# Nanobody design against a TonB C-terminal domain-containing protein

The target is a TonB C-terminal domain-containing protein from Betaproteobacteria.

Target sequence: MGSPGGSVITESSASGETVDGLRGYRLAIATQARRFKRYPAQAMASGWAGSAEIRIEIDSEGRPRATTVARSSGHESLDRAALTMIEAGALRARLPESLRGKAFAVVLPVVFNLDDE

Starting nanobody, numbered sequentially: QVQLQESGGGLVQAGGSLRLSCAASGTTSGILFTGWYRQAPGKERELVAGITSGGSTEYADSVKGRFTISRDNAKNTVYLQMNSLKPEDTAVYYCAVVQIDPRNPLILNVYWGQGTQVTVSS

Backbone model:
Amino acid sequence: MGSPGGSVITESSASGETVDGLRGYRLAIATQARRFKRYPAQAMASGWAGSAEIRIEIDSEGRPRATTVARSSGHESLDRAALTMIEAGALRARLPESLRGKAFAVVLPVVFNLDDE
Amino acid sequence: QVQLQESGGGLVQAGGSLRLSCAASGTTSGILFTGWYRQAPGKERELVAGITSGGSTEYADSVKGRFTISRDNAKNTVYLQMNSLKPEDTAVYYCAVVQIDPRNPLILNVYWGQGTQVTVSS
């Protein structure tokens, strides 16, 4: 039987050890990504805030392949800052053993809040 | 849409030098970052050196002062000059490019080369 649409493993479709691996990898990305978070200057000056959800796809060799905006913050500059932040984290994050050999995707939120600056 | 051709790996004695090249072809507009990564057997892939479109560079602590990343925009090629090589530098070295998707600026694509082996004998 062929795969339905060539889907990748996600947290909602996975079970057992794989779910734990996806959660761990999301944390690893977030940890690496924190130092790359930059509030765009014009967004800060304009009072823009919000949350973006960023999807990253990892191939079966453990390599990031595509990073996309799954849900916009409402502001393109914040969305682009979130994209580059998560991509930088994913390029540096450790792949859990349970995900080795699997193609998968994770989604991470990035929150821009003026109180944190 | 970006093809990467890596070259310059090989076997070298400790203390020697190698220069790796990563030539990009295809649709090469919108490249934000090019990085050299390495992975030794049983170890995690790590970023060794990177260069942004604006020319800013970064290096892993283990290679600072020994390795230099540079870019020739006319040839769409990024180089990694590796001097004072140590046995610990033995790994497969991979080139990776981060590009804004030409059709959708809300997508970042990463392209990876096939890797080139660097072996440093004592």

All structures and binding effects here come from computational prediction, not laboratory measurement.

Round 1. Ile107Leu changes a CDR3 residue that rests against target Thr68. The edit severely compromises predicted affinity, and the model cannot place the variant with confidence. Isoleucine branches at its β-carbon and leucine does not, so the loop may lose a preference for an extended, strand-like shape.

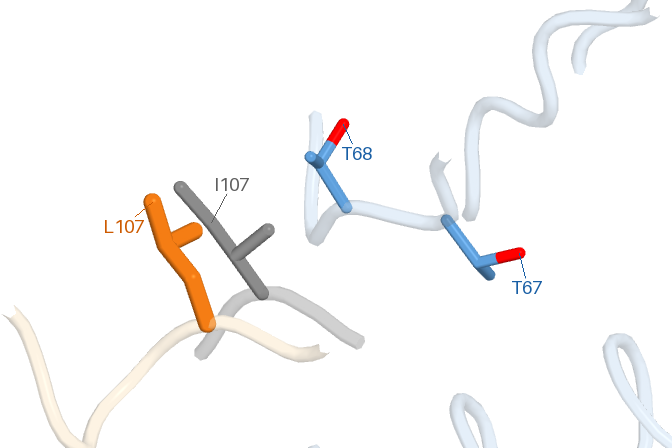
Ile107Leu overlaid on the earlier pose near target Thr67 and Thr68, with the old side chain gray, the new one orange and target residues blue. Only one of the repeated predictions is pictured each time, with dashes for its possible hydrogen bonds; a bond that most other predictions lack is treated as absent in the text.

Round 2. Glu58Lys reverses a CDR2 charge that forms a salt bridge with target Arg92. If you make this edit, predicted binding goes far down. No reliable pose emerges, probably because an attraction becomes a repulsion between positive charges.

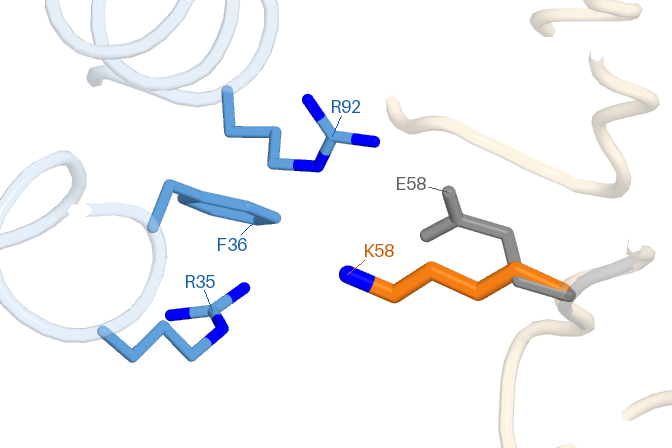
Glu58Lys overlaid on the earlier pose near target Arg35, Phe36 and Arg92.

Round 3. Val110Glu replaces a CDR3 valine that touches target Pro64 and makes a backbone hydrogen bond with target Arg65. Binding drops sharply, per model, and the docking becomes uncertain. Burying a carboxylate in a spot suited to a nonpolar group is likely costly.

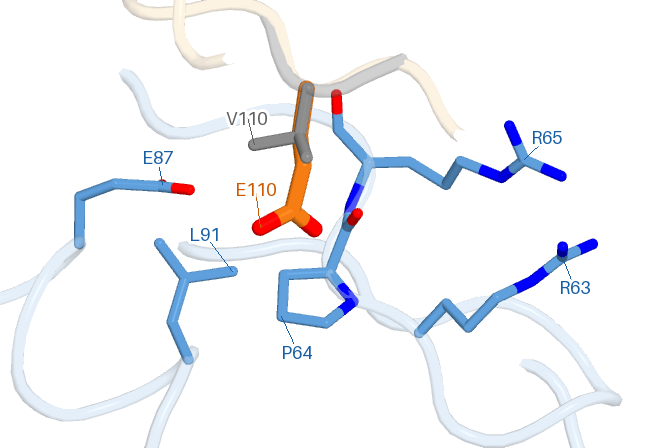
Val110Glu overlaid on the earlier pose near target Pro64, Arg65, Glu87 and Leu91.

Round 4. Leu106Pro alters the CDR3 residue lying against target Val69. What happens to predicted binding is that it goes down, with no dependable pose. Proline lacks a backbone NH and restricts the chain, which may hinder pairing with the target's strand.

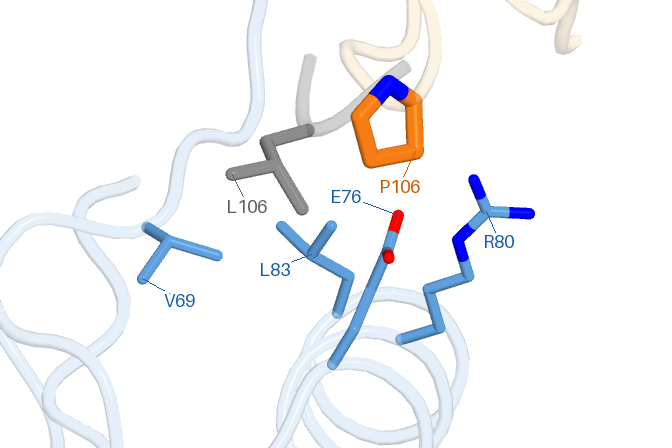
Leu106Pro overlaid on the earlier pose near target Val69, Arg80 and Leu83.

Round 5. Val98Gln/Asn109Trp changes two CDR3 residues: Val98 contacts target Glu87, and Asn109 grazes target Arg65 and Ala66. The pair compromises predicted affinity and leaves the binding mode unresolved. Added polarity at 98 or bulk at 109 could be responsible.

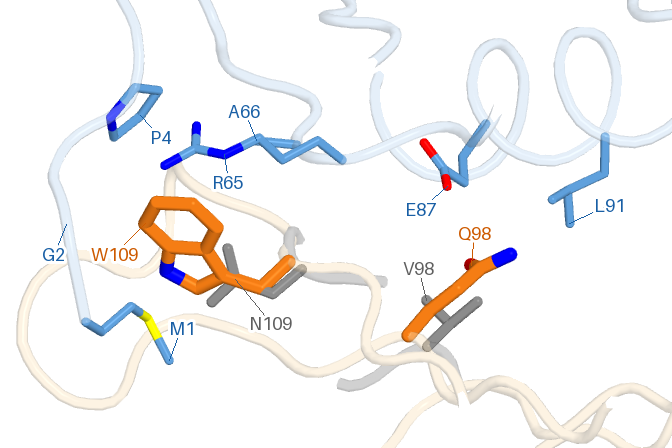
Val98Gln/Asn109Trp with target Arg65, Ala66, Glu87 and Leu91.

Round 6. Pro105Tyr/Leu106Tyr puts two aromatic rings into CDR3, where Pro105 brushes target Arg80 and Leu83, and Leu106 meets target Val69. If you make these edits, predicted binding goes down, and the pose is unreliable. The rings may crowd the site, or the loop may miss proline's rigidity.

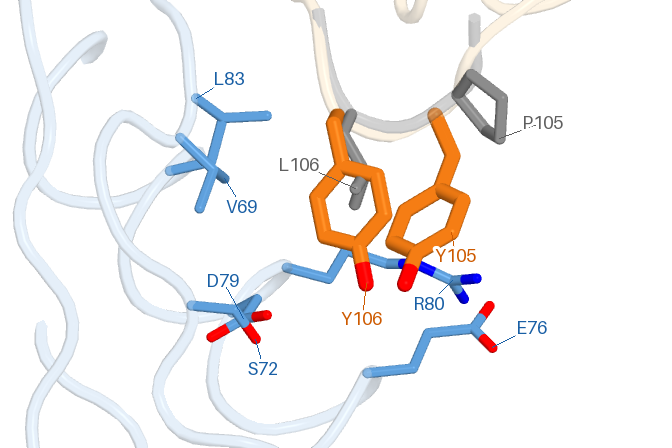
Pro105Tyr/Leu106Tyr with target Val69, Arg80 and Leu83.

Round 7. Phe33Trp enlarges a CDR1 residue that only just reaches target Arg92. Binding rises sharply, per model. Trp33 settles against target Leu91, and framework Tyr37 gains a hydrogen bond to that leucine's backbone. The larger ring probably covers nonpolar surface that phenylalanine leaves open. This variant becomes the working design.

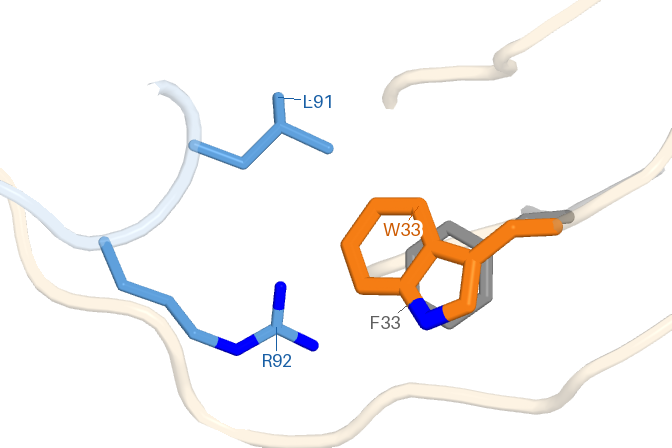
Phe33Trp with target Leu91 and Arg92.

Round 8. Asn109Ser shortens the residue that lightly touches target Arg65 and Ala66. Predicted binding goes down a long way. Ser109 grazes only Arg65, and the backbone of binder Pro105 gains a hydrogen bond to target Arg80. Like charges also approach: binder Glu44 nears target Glu97, and binder Arg45 nears target Arg63. That repulsion may contribute, but the contacts at 109 hardly explain the loss.

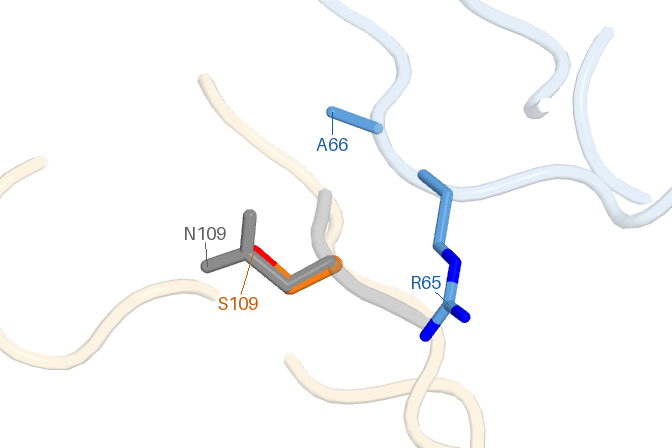
Asn109Ser with target Arg65 and Ala66.

Round 9. Asn109Glu places an acid at the same position, beside target Arg65 and Ala66. The edit severely compromises predicted affinity and gives no trustworthy pose, despite the nearby positive charge. Since serine and, in a double edit, tryptophan also fare poorly, asparagine may help shape the loop.

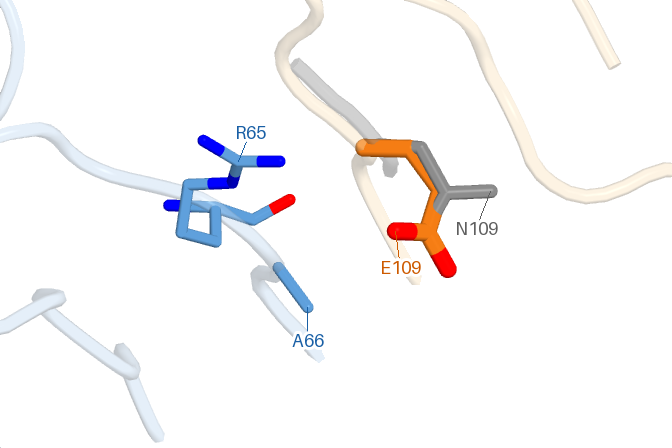
Asn109Glu overlaid on the earlier pose near target Arg65 and Ala66.

Round 10. Leu106Val trims a residue that, in the working design, both touches target Val69 and pairs with its backbone. If you make this edit, predicted binding goes far up. Val106 keeps the same interactions, so contacts alone do not explain the gain. A compact β-branched residue may support strand pairing better than leucine, proline or tyrosine. The edit joins Trp33 in the working design.

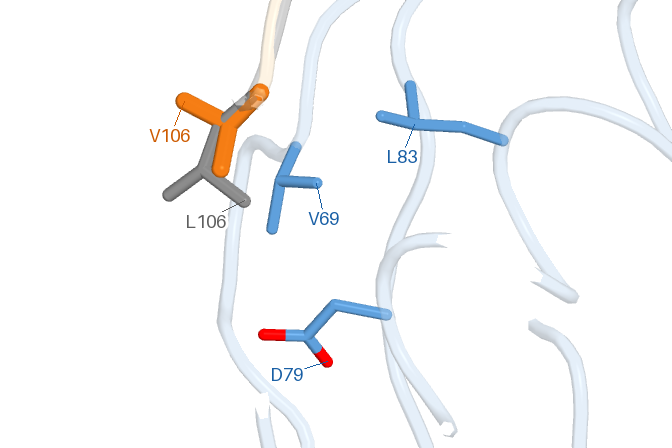
Leu106Val with target Val69, Asp79 and Leu83.

Round 11. Val110Phe enlarges the residue that sits against target Pro64 and Arg65 and bonds to the latter's backbone. Binding drops, per model. Phe110 retains these interactions and also reaches target Ile56, Ala66, Thr67, Glu87 and Leu91. Wider contact need not mean a better fit, and the ring may be too large here.

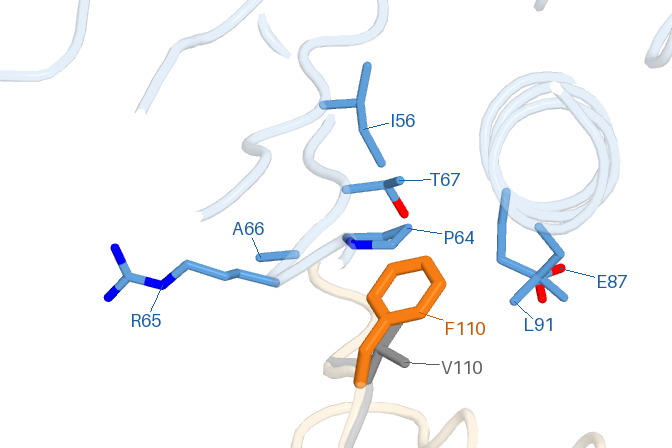
Val110Phe with target Ile56, Pro64, Arg65, Ala66, Thr67, Glu87 and Leu91.

Round 12. Leu108Tyr changes a CDR3 residue that pairs with the backbone of target Thr67 and nestles against target helix residues Leu83, Thr84 and Glu87. Predicted binding goes down steeply, and no convincing pose remains. The space between strand and helix probably cannot take a long, rigid ring with a polar tip.

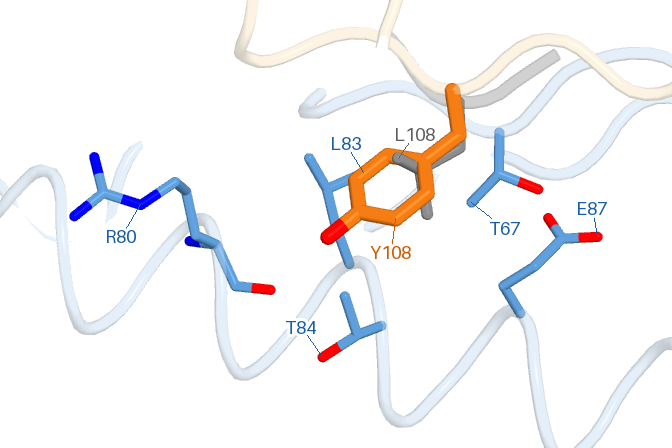
Leu108Tyr overlaid on the earlier pose near target Thr67, Leu83, Thr84 and Glu87.

Round 13. Val110Thr swaps a methyl for a hydroxyl in the residue facing target Pro64 and Arg65. The edit greatly compromises predicted affinity. Thr110 touches target Leu91 instead, without the backbone bond to Arg65, and binder Val106 loses its hold on target Val69. Taken with glutamate and phenylalanine, this suggests that position 110 needs to be both small and nonpolar.

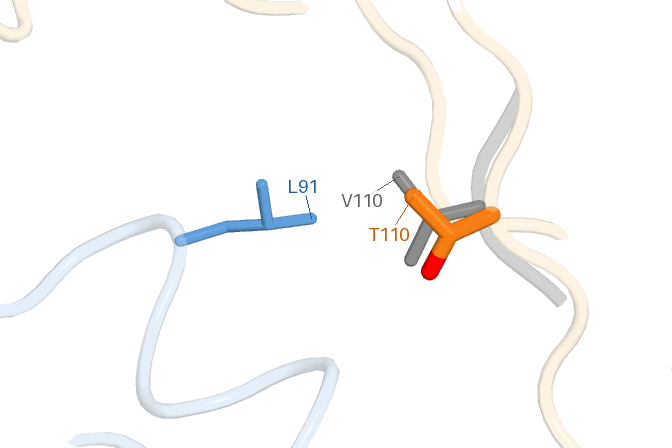
Val110Thr near target Leu91, with the old binder overlaid on the new pose.

Round 14. Leu32Ile/Ile107Thr changes a CDR1 residue that skims target Thr84 and the CDR3 residue resting on target Thr68. If you make both edits, predicted binding goes up. Ile32 still only skims Thr84. Thr107 keeps its contact with Thr68 and adds a hydrogen bond to it, as does the backbone of binder Val106. Threonine plausibly helps by adding a hydroxyl while staying β-branched, though neither edit is tested alone. Both enter the working design.

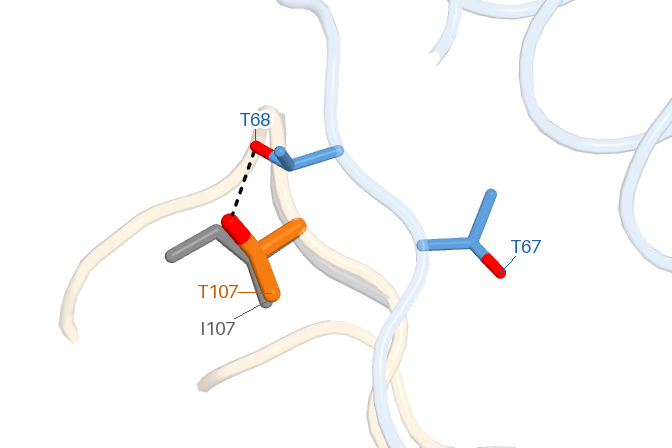
Ile107Thr with target Thr67 and Thr68.

Round 15. Thr107Ser/Leu108Val shortens the residue bonded to target Thr68 and the one touching target Leu83, Thr84 and Glu87. Binding drops sharply, per model. Ser107 loses its hydrogen bond and makes only glancing contacts, while Val108 keeps its backbone pairing with target Thr67 but misses Thr84. Binder Val98 leaves Glu87, and binder Val106 loses its bond to Thr68. Lost branching at 107, lost reach at 108, or both may loosen the loop.

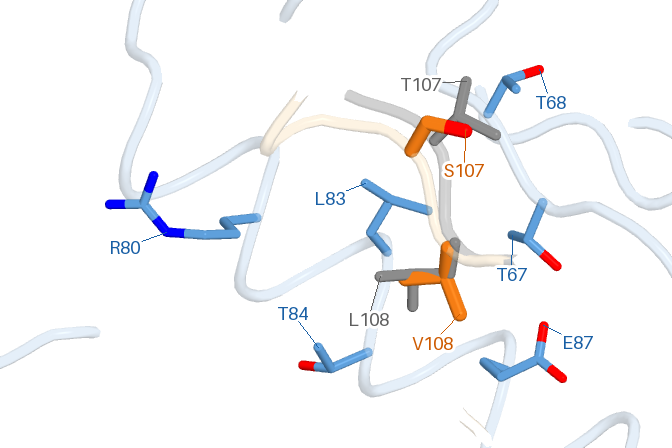
Thr107Ser/Leu108Val with target Thr67, Thr68, Leu83, Thr84 and Glu87.

Round 16. Val106Leu restores the starting residue where valine touches target Val69 and makes backbone hydrogen bonds to target Thr68 and Val69. Predicted binding goes down. The nanobody docks differently, with its Leu106 against the target's Ala30, Ile86, Leu108 and Val110 and paired with the backbone of target Val111. This fits the idea that valine steadies the original strand pairing.

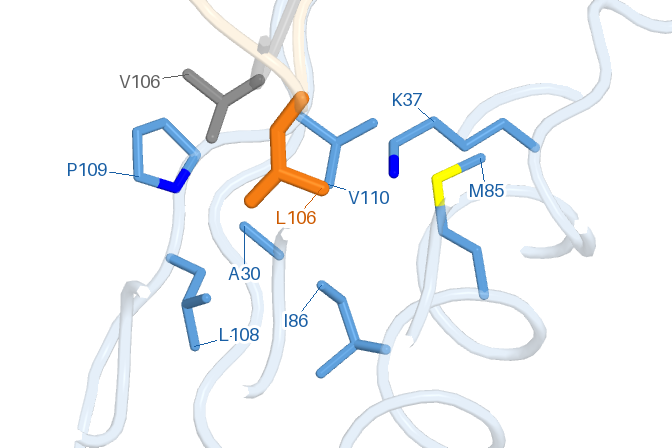
Val106Leu near target Ala30, Ile86, Leu108 and Val110, with the old binder overlaid on the new pose.

The best design is the one from round 14, carrying Leu32Ile/Phe33Trp/Leu106Val/Ile107Thr. It is predicted to bind far better than the starting nanobody, and its interface is modelled with confidence.

Final sequence: QVQLQESGGGLVQAGGSLRLSCAASGTTSGIIWTGWYRQAPGKERELVAGITSGGSTEYADSVKGRFTISRDNAKNTVYLQMNSLKPEDTAVYYCAVVQIDPRNPVTLNVYWGQGTQVTVSS

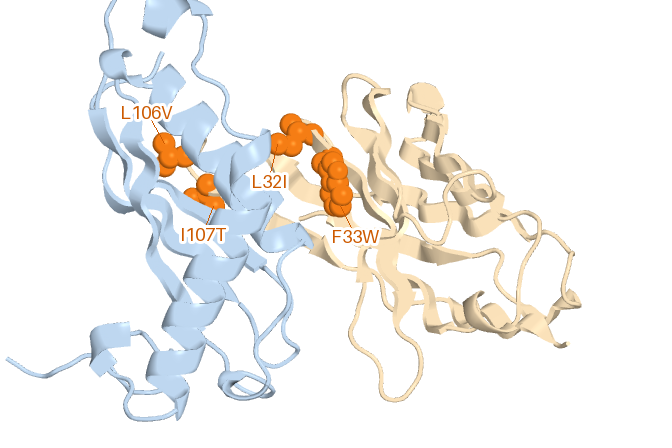
The final complex, with the target pale blue, the binder pale orange and side chains that differ from the start as orange spheres.

The predictions favor a CDR3 that pairs with the target strand from Arg65 to Val69, through the backbones of binder residues 106, 108 and 110. They prefer compact valines at 106 and 110, a β-branched residue at 107 (threonine can bond to target Thr68), leucine at 108 to reach the target helix, and asparagine at 109.

Around this strand, the modelled interface uses binder Trp33, Tyr37 and Val98 to engage target Leu91, and the acidic Glu58 and Glu44 to meet target Arg92 and Arg100. Framework Arg45 and Trp112 hold the target loop from Gly62 to Pro64. The predictions disfavor a positive charge at 58, leucine at 106 or 107, proline at 106, aromatic rings at 108 or 110, and polar side chains at 110.